Q: The target is a DUF448 domain-containing protein from a Clostridiales bacterium.

Target sequence: MKSNKQPTRTCIACKQQNDKKNLLRIVKTEDGAVLDKTGKSNGRGAYICNDIKCIEKCIKSKALNRAFSTNIQPNVYEKLKEDFLAGNNQ

Starting nanobody, numbered sequentially along the chain: QVQLVESGGGLAQAGGSLRLSCAASGRIPSNYILAWFRQPPGKEREFVAAGDWSDDSTYYADSVKGRFTISRDNAKNTVYLQMNSLKPEDTAVYYCAAFISGPGTPRYTERYWGQGTQVTVSS

Folding the sequences together gives this model.
């Protein structure tokens, strides 16, 4: 039995790999994108570190536009930052 | 465990200033974010400002940028929120919070809250 079967993902901001449990998931919605508070919402997802520096870099570089192949509006990025700070550990 | 106590709230007139304090118990690990939130009457709690204890980075909600300044005094284990150019819309209970943020942080983390301090801004 191997304990190394933890699923990993790459942070869209810093490009480092981490165990999925150590990453926040952002899920694409019809109106843009939201933090996936359960980690299990249906839909296309992107992963980011639970780290304010990665959130800031994501906004500055517009990383979700590339991850979701669509234009994500600035107010969606600002809402994601606010939700990260307010409820990322609920 | 981190315990947080806010002080410095009160009444202010529009255009005035207040300085809030948040005293933290014990040592604050370098991987903690200290932040201010507020809850206006009848509204959900919203983010105001945050400071990264490790590198002095600061973050602000757009509604307070340029008017509020977060700072800290490590010797007193205290975080401050200097609130200038106050508006009636700034009326809220202000909360200090502490939580972990950084590389490798689990998605589920502990969050510590103070009891809150009332700020009322009259026109």
């Amino acid at each position: 039995m191997k304990s190394n079967k933890q699923p990993t993902r790459t942070c869209i901001a810093c490009k480092q790999q981490n165990d999925k449990k150590n990453l926040l998931r952002i899920v694409k919605t019809e109106d843009g994108a939201v933090l996936d508070k359960t980690g299990k919402s249906n839909g296309r997802g992107a992963y980011i570190c639970n780290d304010i520096k990665c959130i800031e870099k994501c906004i500055k570089s517009k990383a979700l536009n590339r991850a979701f192949s669509t234009n994500i509006q600035p107010n969606v990025y600002e809402k994601l930052k606010e939700d990260f700070l307010a409820g990322n550990n609920q | 465990q981190v315990q947080l106590v806010e002080s410095g709230g009160g009444l202010a007139q529009a255009g005035g200033s207040l300085r809030l304090s948040c005293a933290a118990s014990g040592r604050i690990p370098s991987n903690y974010i200290l932040a201010w939130f507020r809850q206006p009457p009848g509204k959900e709690r919203e983010f105001v400002a945050a400071g990264d204890w490790s590198d002095d980075s600061t973050y602000y909600a757009d509604s307070v940028k340029g008017r509020f300044t977060i700072s800290r005094d490590n010797a007193k284990n205290t975080v401050y929120l200097q609130m200038n150019s106050l508006k009636p819309e700034d009326t809220a209970v202000y909360y200090c919070a502490a939580f972990i943020s950084g590389p490798g942080t689990p998605r589920y983390t502990e969050r510590y809250w103070g009891q809150g301090t009332q700020v009322t801004v009259s026109s």

A: All structures and outcomes here are computed predictions, not experimental measurements.

Q: What does T109S, in the nanobody's CDR3, do?

A: Predicted affinity is essentially unchanged, so the starting design remains the incumbent. Thr109 only grazes the target's Asn50 and Asn89, and serine, a methyl group smaller, keeps just the touch on Asn50. The binder's Phe99 settles against the target's Leu85, with no net benefit.

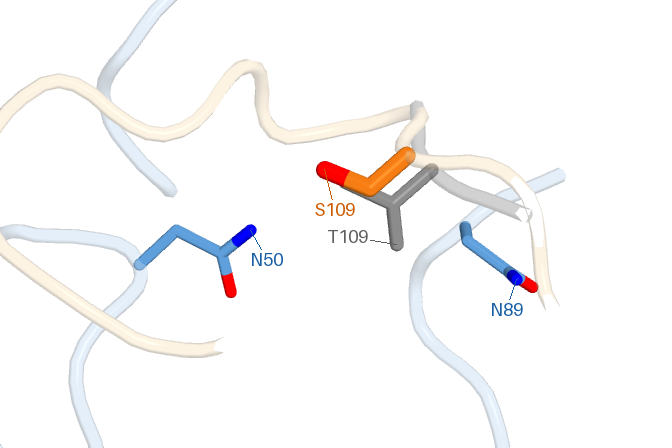
T109S beside the target's Asn50 and Asn89, with the old side chain gray, the new one orange and target residues blue. Each close-up shows one of several predicted models, with close polar atoms joined by dashes; only those that persist from model to model count as bonds in the text.

Q: What about D55Y in CDR2, with S101A and T109I in CDR3?

A: This mutant comes out far behind in the prediction, and no reliable binding pose emerges. Tyrosine cannot make Asp55's salt bridge to the target's Lys53, and alanine lacks the hydroxyl with which Ser101 hydrogen-bonds to the backbone of the target's Ile52. Either loss could matter, as could the bulkier Ile109.

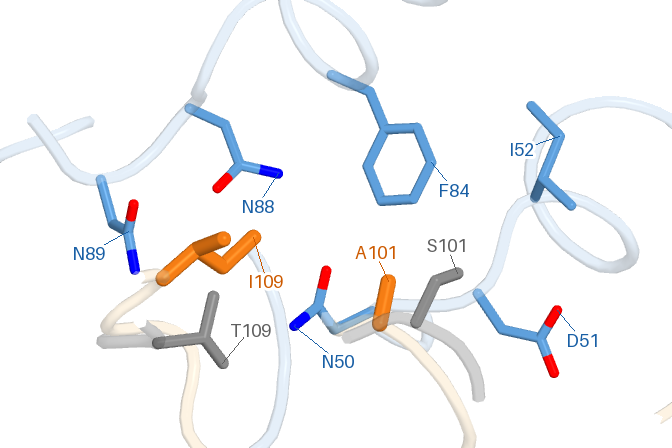
S101A and T109I near the target's Asn50, Ile52 and Asn89.

Q: How does R111Q, in CDR3, fare?

A: It is computed to be strongly unfavorable. Arg111 only brushes the target's Ala86 and Gly87, yet with glutamine the complex has no dependable pose. Arginine's reach or charge may matter, but such faint contacts do not explain so large a drop.

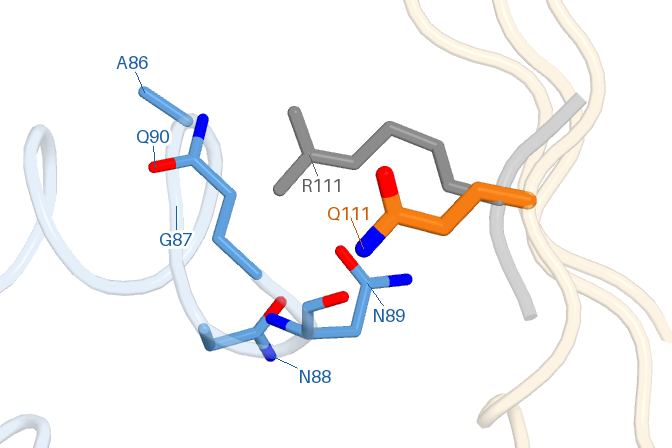
R111Q laid onto the earlier design's pose, near the target's Ala86 and Gly87.

Q: And S101N, P106Y and T109L together in CDR3?

A: Predicted affinity decreases, and the binder's placement becomes uncertain. In the incumbent, Ser101 bonds to the backbone of the target's Ile52, and Pro106's backbone bonds to the target's Asn50. Asparagine changes the reach of the first bond, while tyrosine removes proline's constraint on the loop. Neither effect can be separated from that of Leu109.

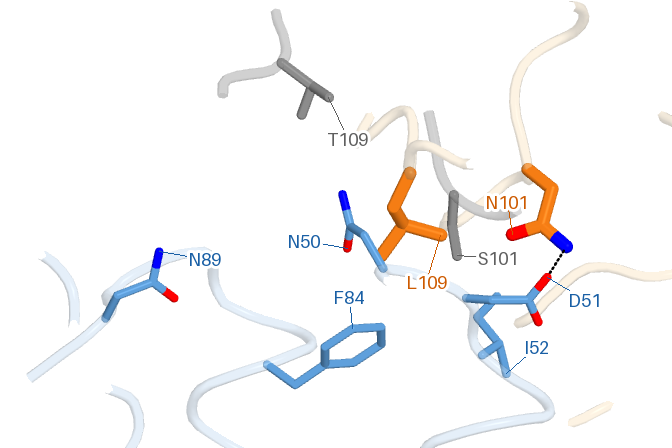
S101N and T109L with the target's Asn50, Ile52 and Asn89.

Q: What happens with D52N, in CDR2?

A: It comes out level in the prediction and is not kept. The binder's Asp52 forms a salt bridge with the target's Lys53, which the neutral asparagine merely skims. Elsewhere, the binder's Phe99 rests on the target's Leu85, and Arg107 and Tyr108 gain hydrogen bonds to the target backbone at Lys20 and Lys37, respectively. The bridge seems dispensable, or else these gains offset its loss.

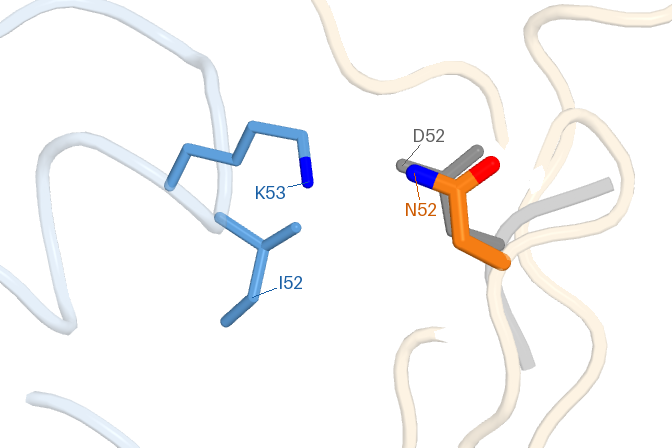
D52N next to the target's Ile52 and Lys53.

Q: What is the effect of P106D, in CDR3?

A: Predicted affinity decreases sharply, leaving no credible pose. Pro106 bonds to the target's Asn50 through its backbone, which aspartate could in principle also do. Proline's ring may therefore be what holds that backbone in position, which would also fit the setback with Tyr106.

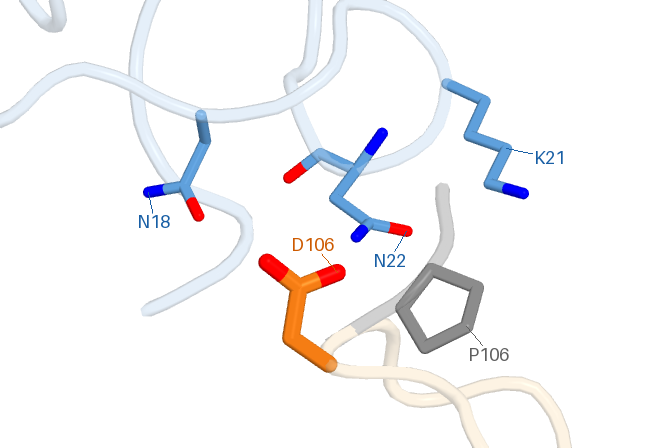
P106D superimposed on the earlier design's pose, near the target's Asn18, Lys21 and Asn22.

Q: Suppose CDR3 takes G102S, G104K and T109L?

A: The combination is computed to be highly unfavorable, with no settled docking arrangement. Gly102 makes a backbone-to-backbone hydrogen bond with the target's Asn50, and Gly104 lies lightly against the target's Asn18 and Asn22. Adding side chains could crowd or reshape this stretch, though the blame cannot be divided among the three mutations.

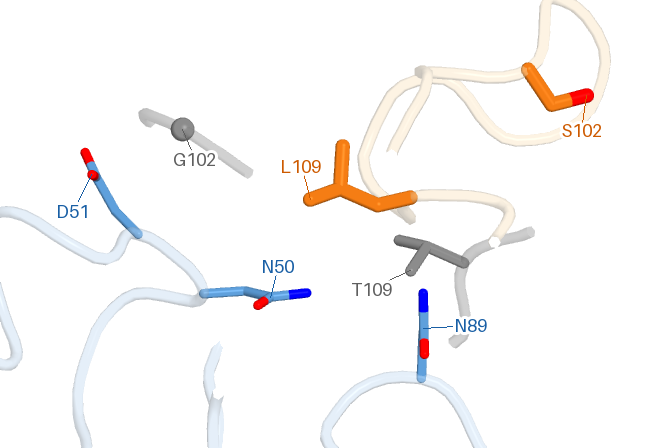
G102S and T109L laid onto the earlier design's pose, by the target's Asn50, Asp51 and Asn89.

Q: What does P103G do in that loop?

A: It comes out behind in the prediction, and its pose is unreliable. Pro103 has only marginal contact with the target's Asp51, so its value probably lies in shaping the loop. Glycine replaces the most constrained residue with the most flexible.

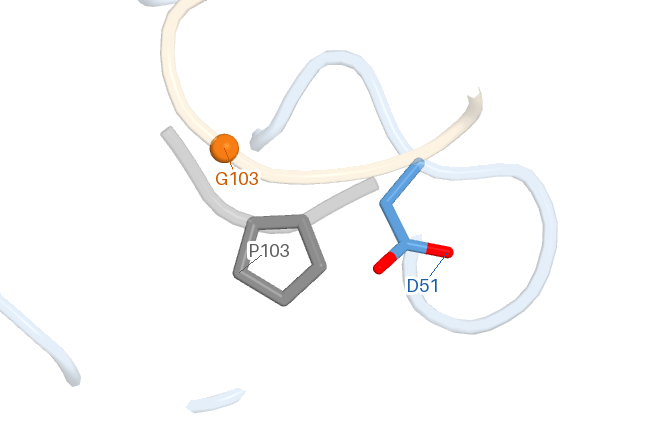
P103G beside the target's Asp51.

Q: And G102E, one position earlier?

A: A large decrease in predicted affinity follows, and the complex cannot be modelled convincingly. Gly102's backbone bond to the target's Asn50 calls for a close approach, which may leave no room for a side chain, consistent with the mutant containing Ser102. Glutamate also brings negative charge near the target's Asp51.

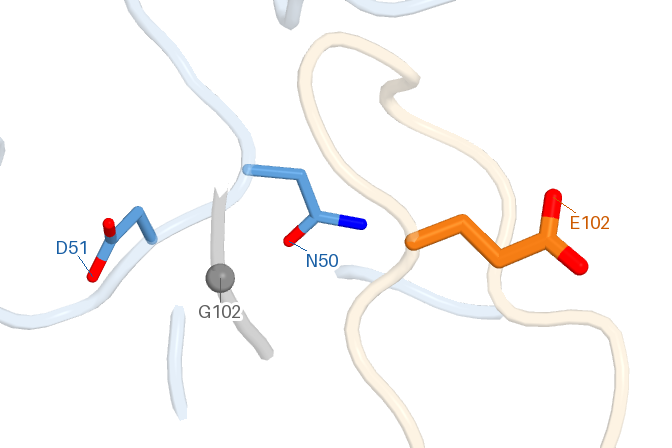
G102E placed on the earlier design's pose, with the target's Asn50 and Asp51.

Q: How about F99W, near the start of CDR3?

A: Predicted affinity increases, and this mutant becomes the incumbent. Like phenylalanine, the larger tryptophan makes only light contact with the target's Leu85. The changes lie further along the loop: Arg107 gains hydrogen bonds to the target backbone at Lys20 and Leu23, and Tyr108 at Lys37. Arg111 also now bonds to the backbone of the target's Leu85 and Ala86. The bigger ring may help by seating CDR3 better.

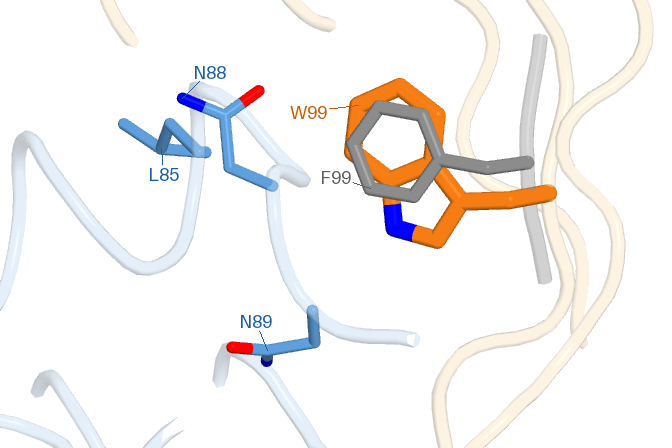
F99W with the target's Leu85, Asn88 and Asn89.

Q: With Trp99 in place, what do G102S, G104K and R111H do?

A: They put the design far behind in the prediction, without a trustworthy pose. Both glycine mutations recur, next to the target's Asn50 and Asn18. Histidine, shorter than arginine and mostly uncharged, is also poorly suited to reach the backbone of the target's Leu85 and Ala86. Any of the three could be responsible.

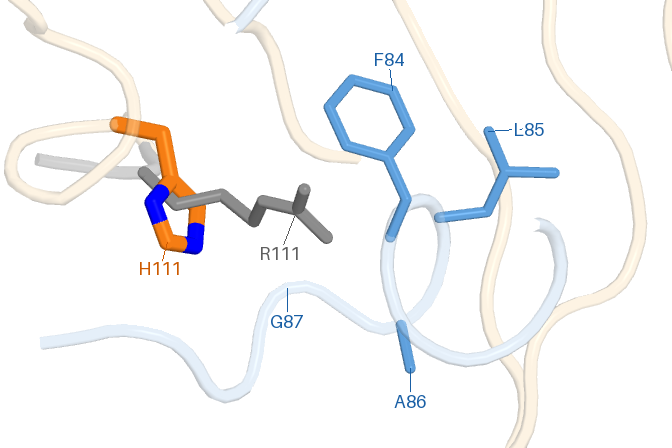
R111H laid onto the earlier design's pose, near the target's Phe84, Leu85 and Ala86.

Q: What about S101D alone?

A: The mutation is computed to be very unfavorable, and no clear pose survives. Serine's hydroxyl can donate a hydrogen bond to the backbone of the target's Ile52, whereas charged aspartate can only accept one and would sit near the target's Asp51. Together with the mutants carrying alanine and asparagine here, this suggests a need for a small donor.

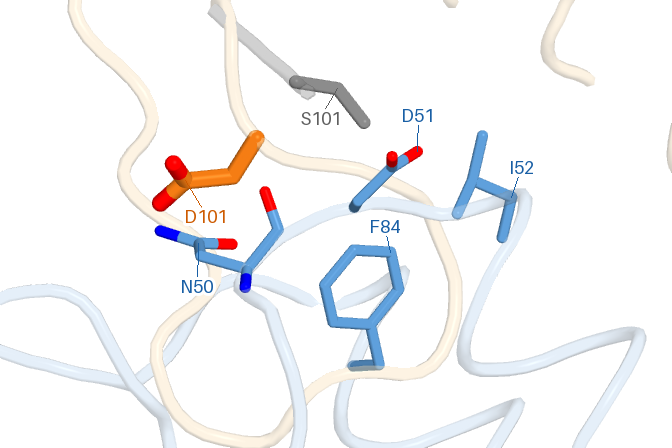
S101D overlaid on the earlier design's pose, with the target's Asn50, Asp51 and Ile52.

Q: How does G104T compare with the incumbent?

A: It comes out behind in the prediction. Glycine grazes the target's Asn18 and Asn22, and threonine only Asn18. The binder's Pro103 gains a backbone hydrogen bond to Asn18, but Gly102 loses its bond to the target's Asn50. Threonine branches close to the backbone, which may distort the loop.

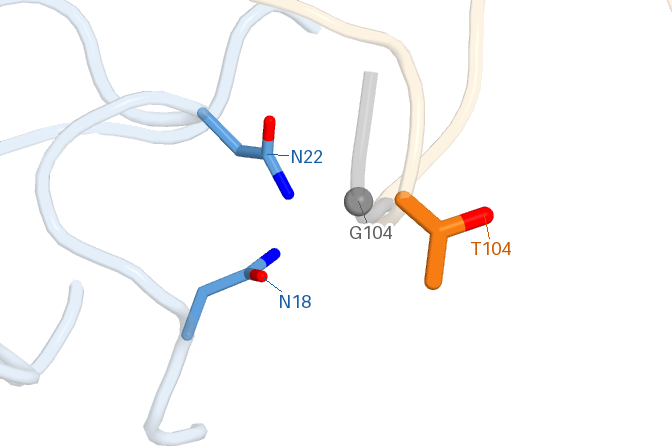
G104T near the target's Asn18 and Asn22.

Q: Back in CDR2, what does D52L do?

A: It is computed to be favorable and joins Trp99 in the incumbent. The salt bridge to the target's Lys53 gives way to light contact with the target's Ile52 and Lys53, and the binder's Arg107 loses its bond to the target's Leu23. Since asparagine made no difference earlier, removing the charge seems insufficient. Leucine's nonpolar surface probably suits the target's Ile52 better.

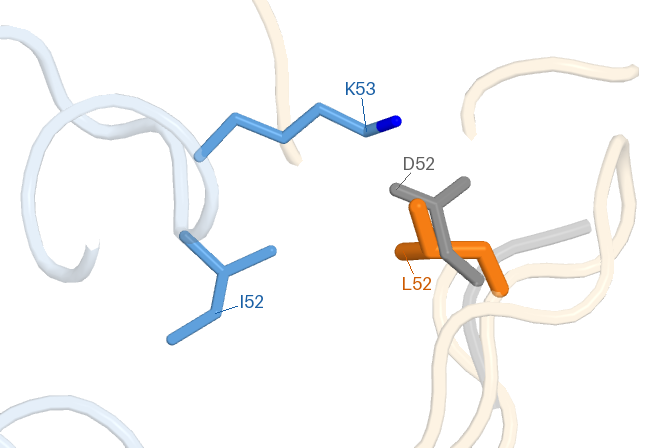
D52L facing the target's Ile52 and Lys53.

Q: And R111T on that background?

A: Predicted affinity decreases. In the incumbent, Arg111 hydrogen-bonds to the target backbone at Phe84, Leu85 and Ala86, where a helix ends and carbonyl oxygens are typically available to a positive donor. Threonine retains only a faint touch on the target's Asn89. Like glutamine, it lacks arginine's length and charge.

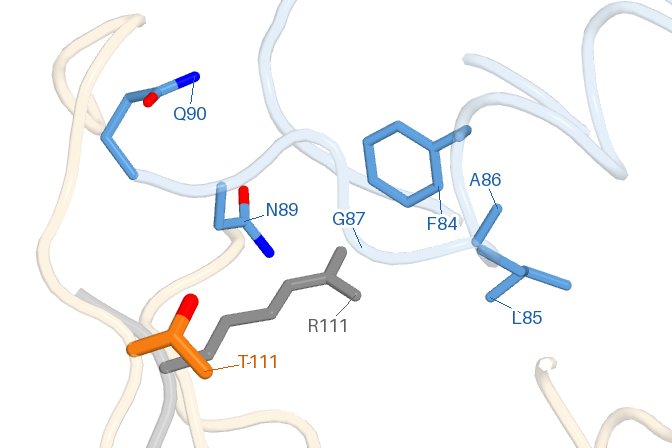
R111T with the target's Phe84, Leu85, Ala86 and Asn89.

Q: What comes of W99E, S101K and R111H?

A: The prediction places this mutant far behind, with no well-defined pose. Glutamate puts a charge where the aromatic ring meets the target's Leu85. Lysine is much longer than the serine that bonds to the target's Ile52, and histidine gives up arginine's reach to the helix end. Each is a plausible cause.

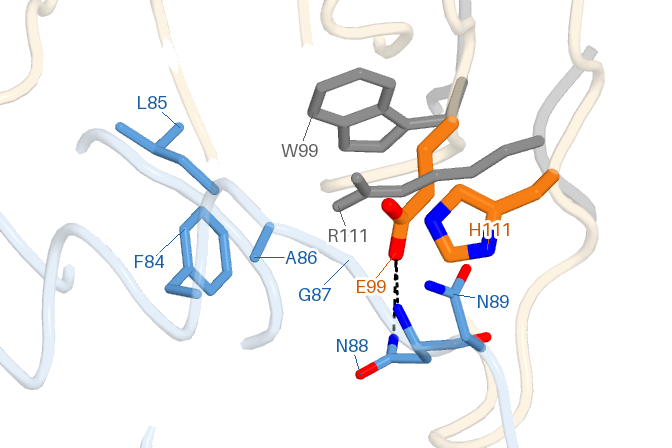
W99E and R111H near the target's Phe84, Leu85 and Ala86.

Q: How do I100E, G104N and T105V fare in CDR3?

A: Together they come out ahead in the prediction, and all three are carried forward. Where Gly104 only brushed the target's Asn18 and Asn22, asparagine's amide hydrogen-bonds to Asn18. Asparagine also tolerates glycine-like backbone shapes better than threonine does. Val105 lies against the target's Asn50 as Thr105 did, and position 100 has no consistent target contact before or after. The new bond is an appealing explanation, but no mutant isolates it.

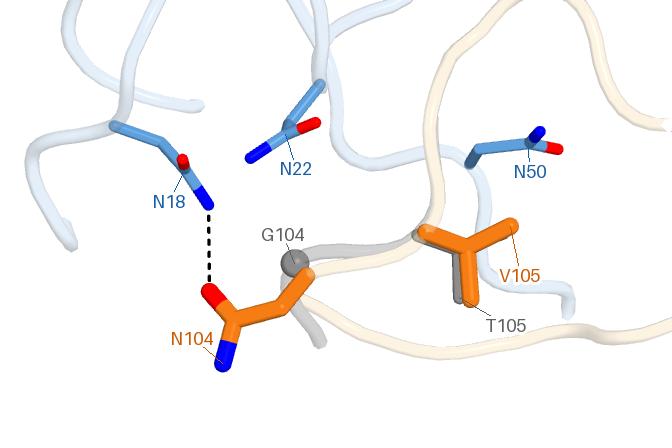
G104N and T105V with the target's Asn18, Asn22 and Asn50.

Q: What do P103S, N104K and R111H do to that incumbent?

A: Predicted affinity decreases steeply. Pro103's backbone and Asn104 both bond to the target's Asn18, whereas Ser103 has no lasting contact and Lys104 just skims the target's Asn22. His111 only grazes the target's Asn89, giving up the helix-end bonds. The binder's Val105, Arg107 and Tyr108 also lose their contacts with the target's Asn50, Lys21 and Lys37, respectively, suggesting that the combination dislodges much of the loop.

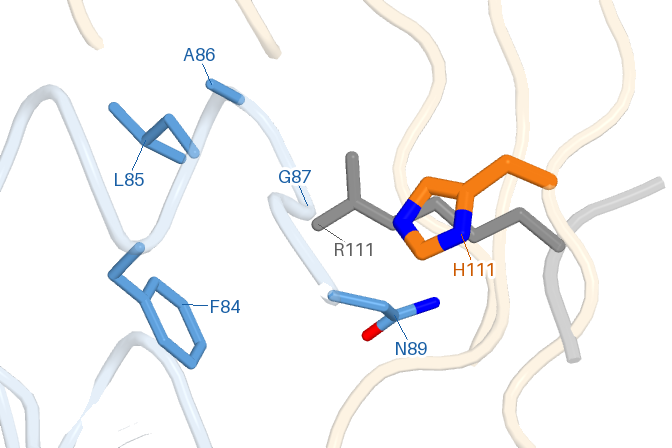
R111H beside the target's Phe84, Leu85, Ala86 and Asn89.

Q: Which design is best overall?

A: The incumbent carrying D52L, F99W, I100E, G104N and T105V comes out far ahead of the start in the prediction, with a confidently modelled interface.

Its sequence is: QVQLVESGGGLAQAGGSLRLSCAASGRIPSNYILAWFRQPPGKEREFVAAGLWSDDSTYYADSVKGRFTISRDNAKNTVYLQMNSLKPEDTAVYYCAAWESGPNVPRYTERYWGQGTQVTVSS

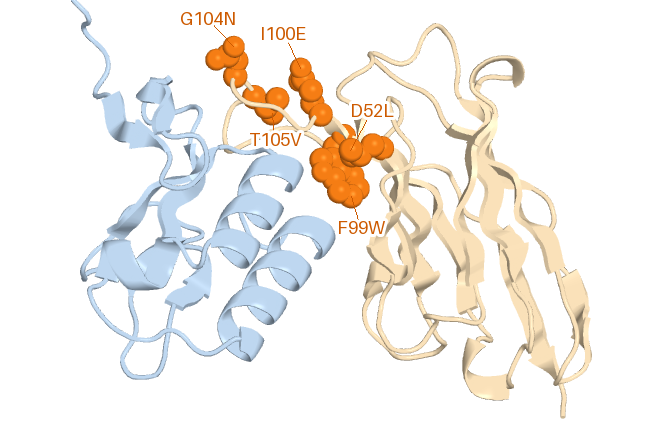
The whole final complex, with the target pale blue, the binder pale orange and side chains that differ from the start as orange spheres.

Q: What does this target want from a binder?

A: The predictions favor a CDR3 shaped for hydrogen bonding, much of it through backbone atoms. That means a small donor, Ser101, for the target's Ile52, and Gly102 and Pro106 for its Asn50, with Val105 resting alongside. Pro103 and the amide of Asn104 meet the target's Asn18, while Arg107 and Tyr108 hold its backbone at Lys21 and Lys37. At position 111, the long, positive arginine is preferred for the helix end from Phe84 to Ala86.

They also favor nonpolar cover for the target's hydrophobic residues. In the final model, the binder's Trp99, Phe47 and Tyr59 lie against the target's Leu85, and Phe37 against its Ala86. The binder's Ile33, Leu52 and Tyr59 surround the target's Ile52. The binder's Asp55 keeps its salt bridge to the target's Lys53, though it is never changed alone.

The predictions argue against acidic residues at binder positions 101, 102 and 106, a flexible glycine at 103, threonine at 104 and shorter side chains at 111.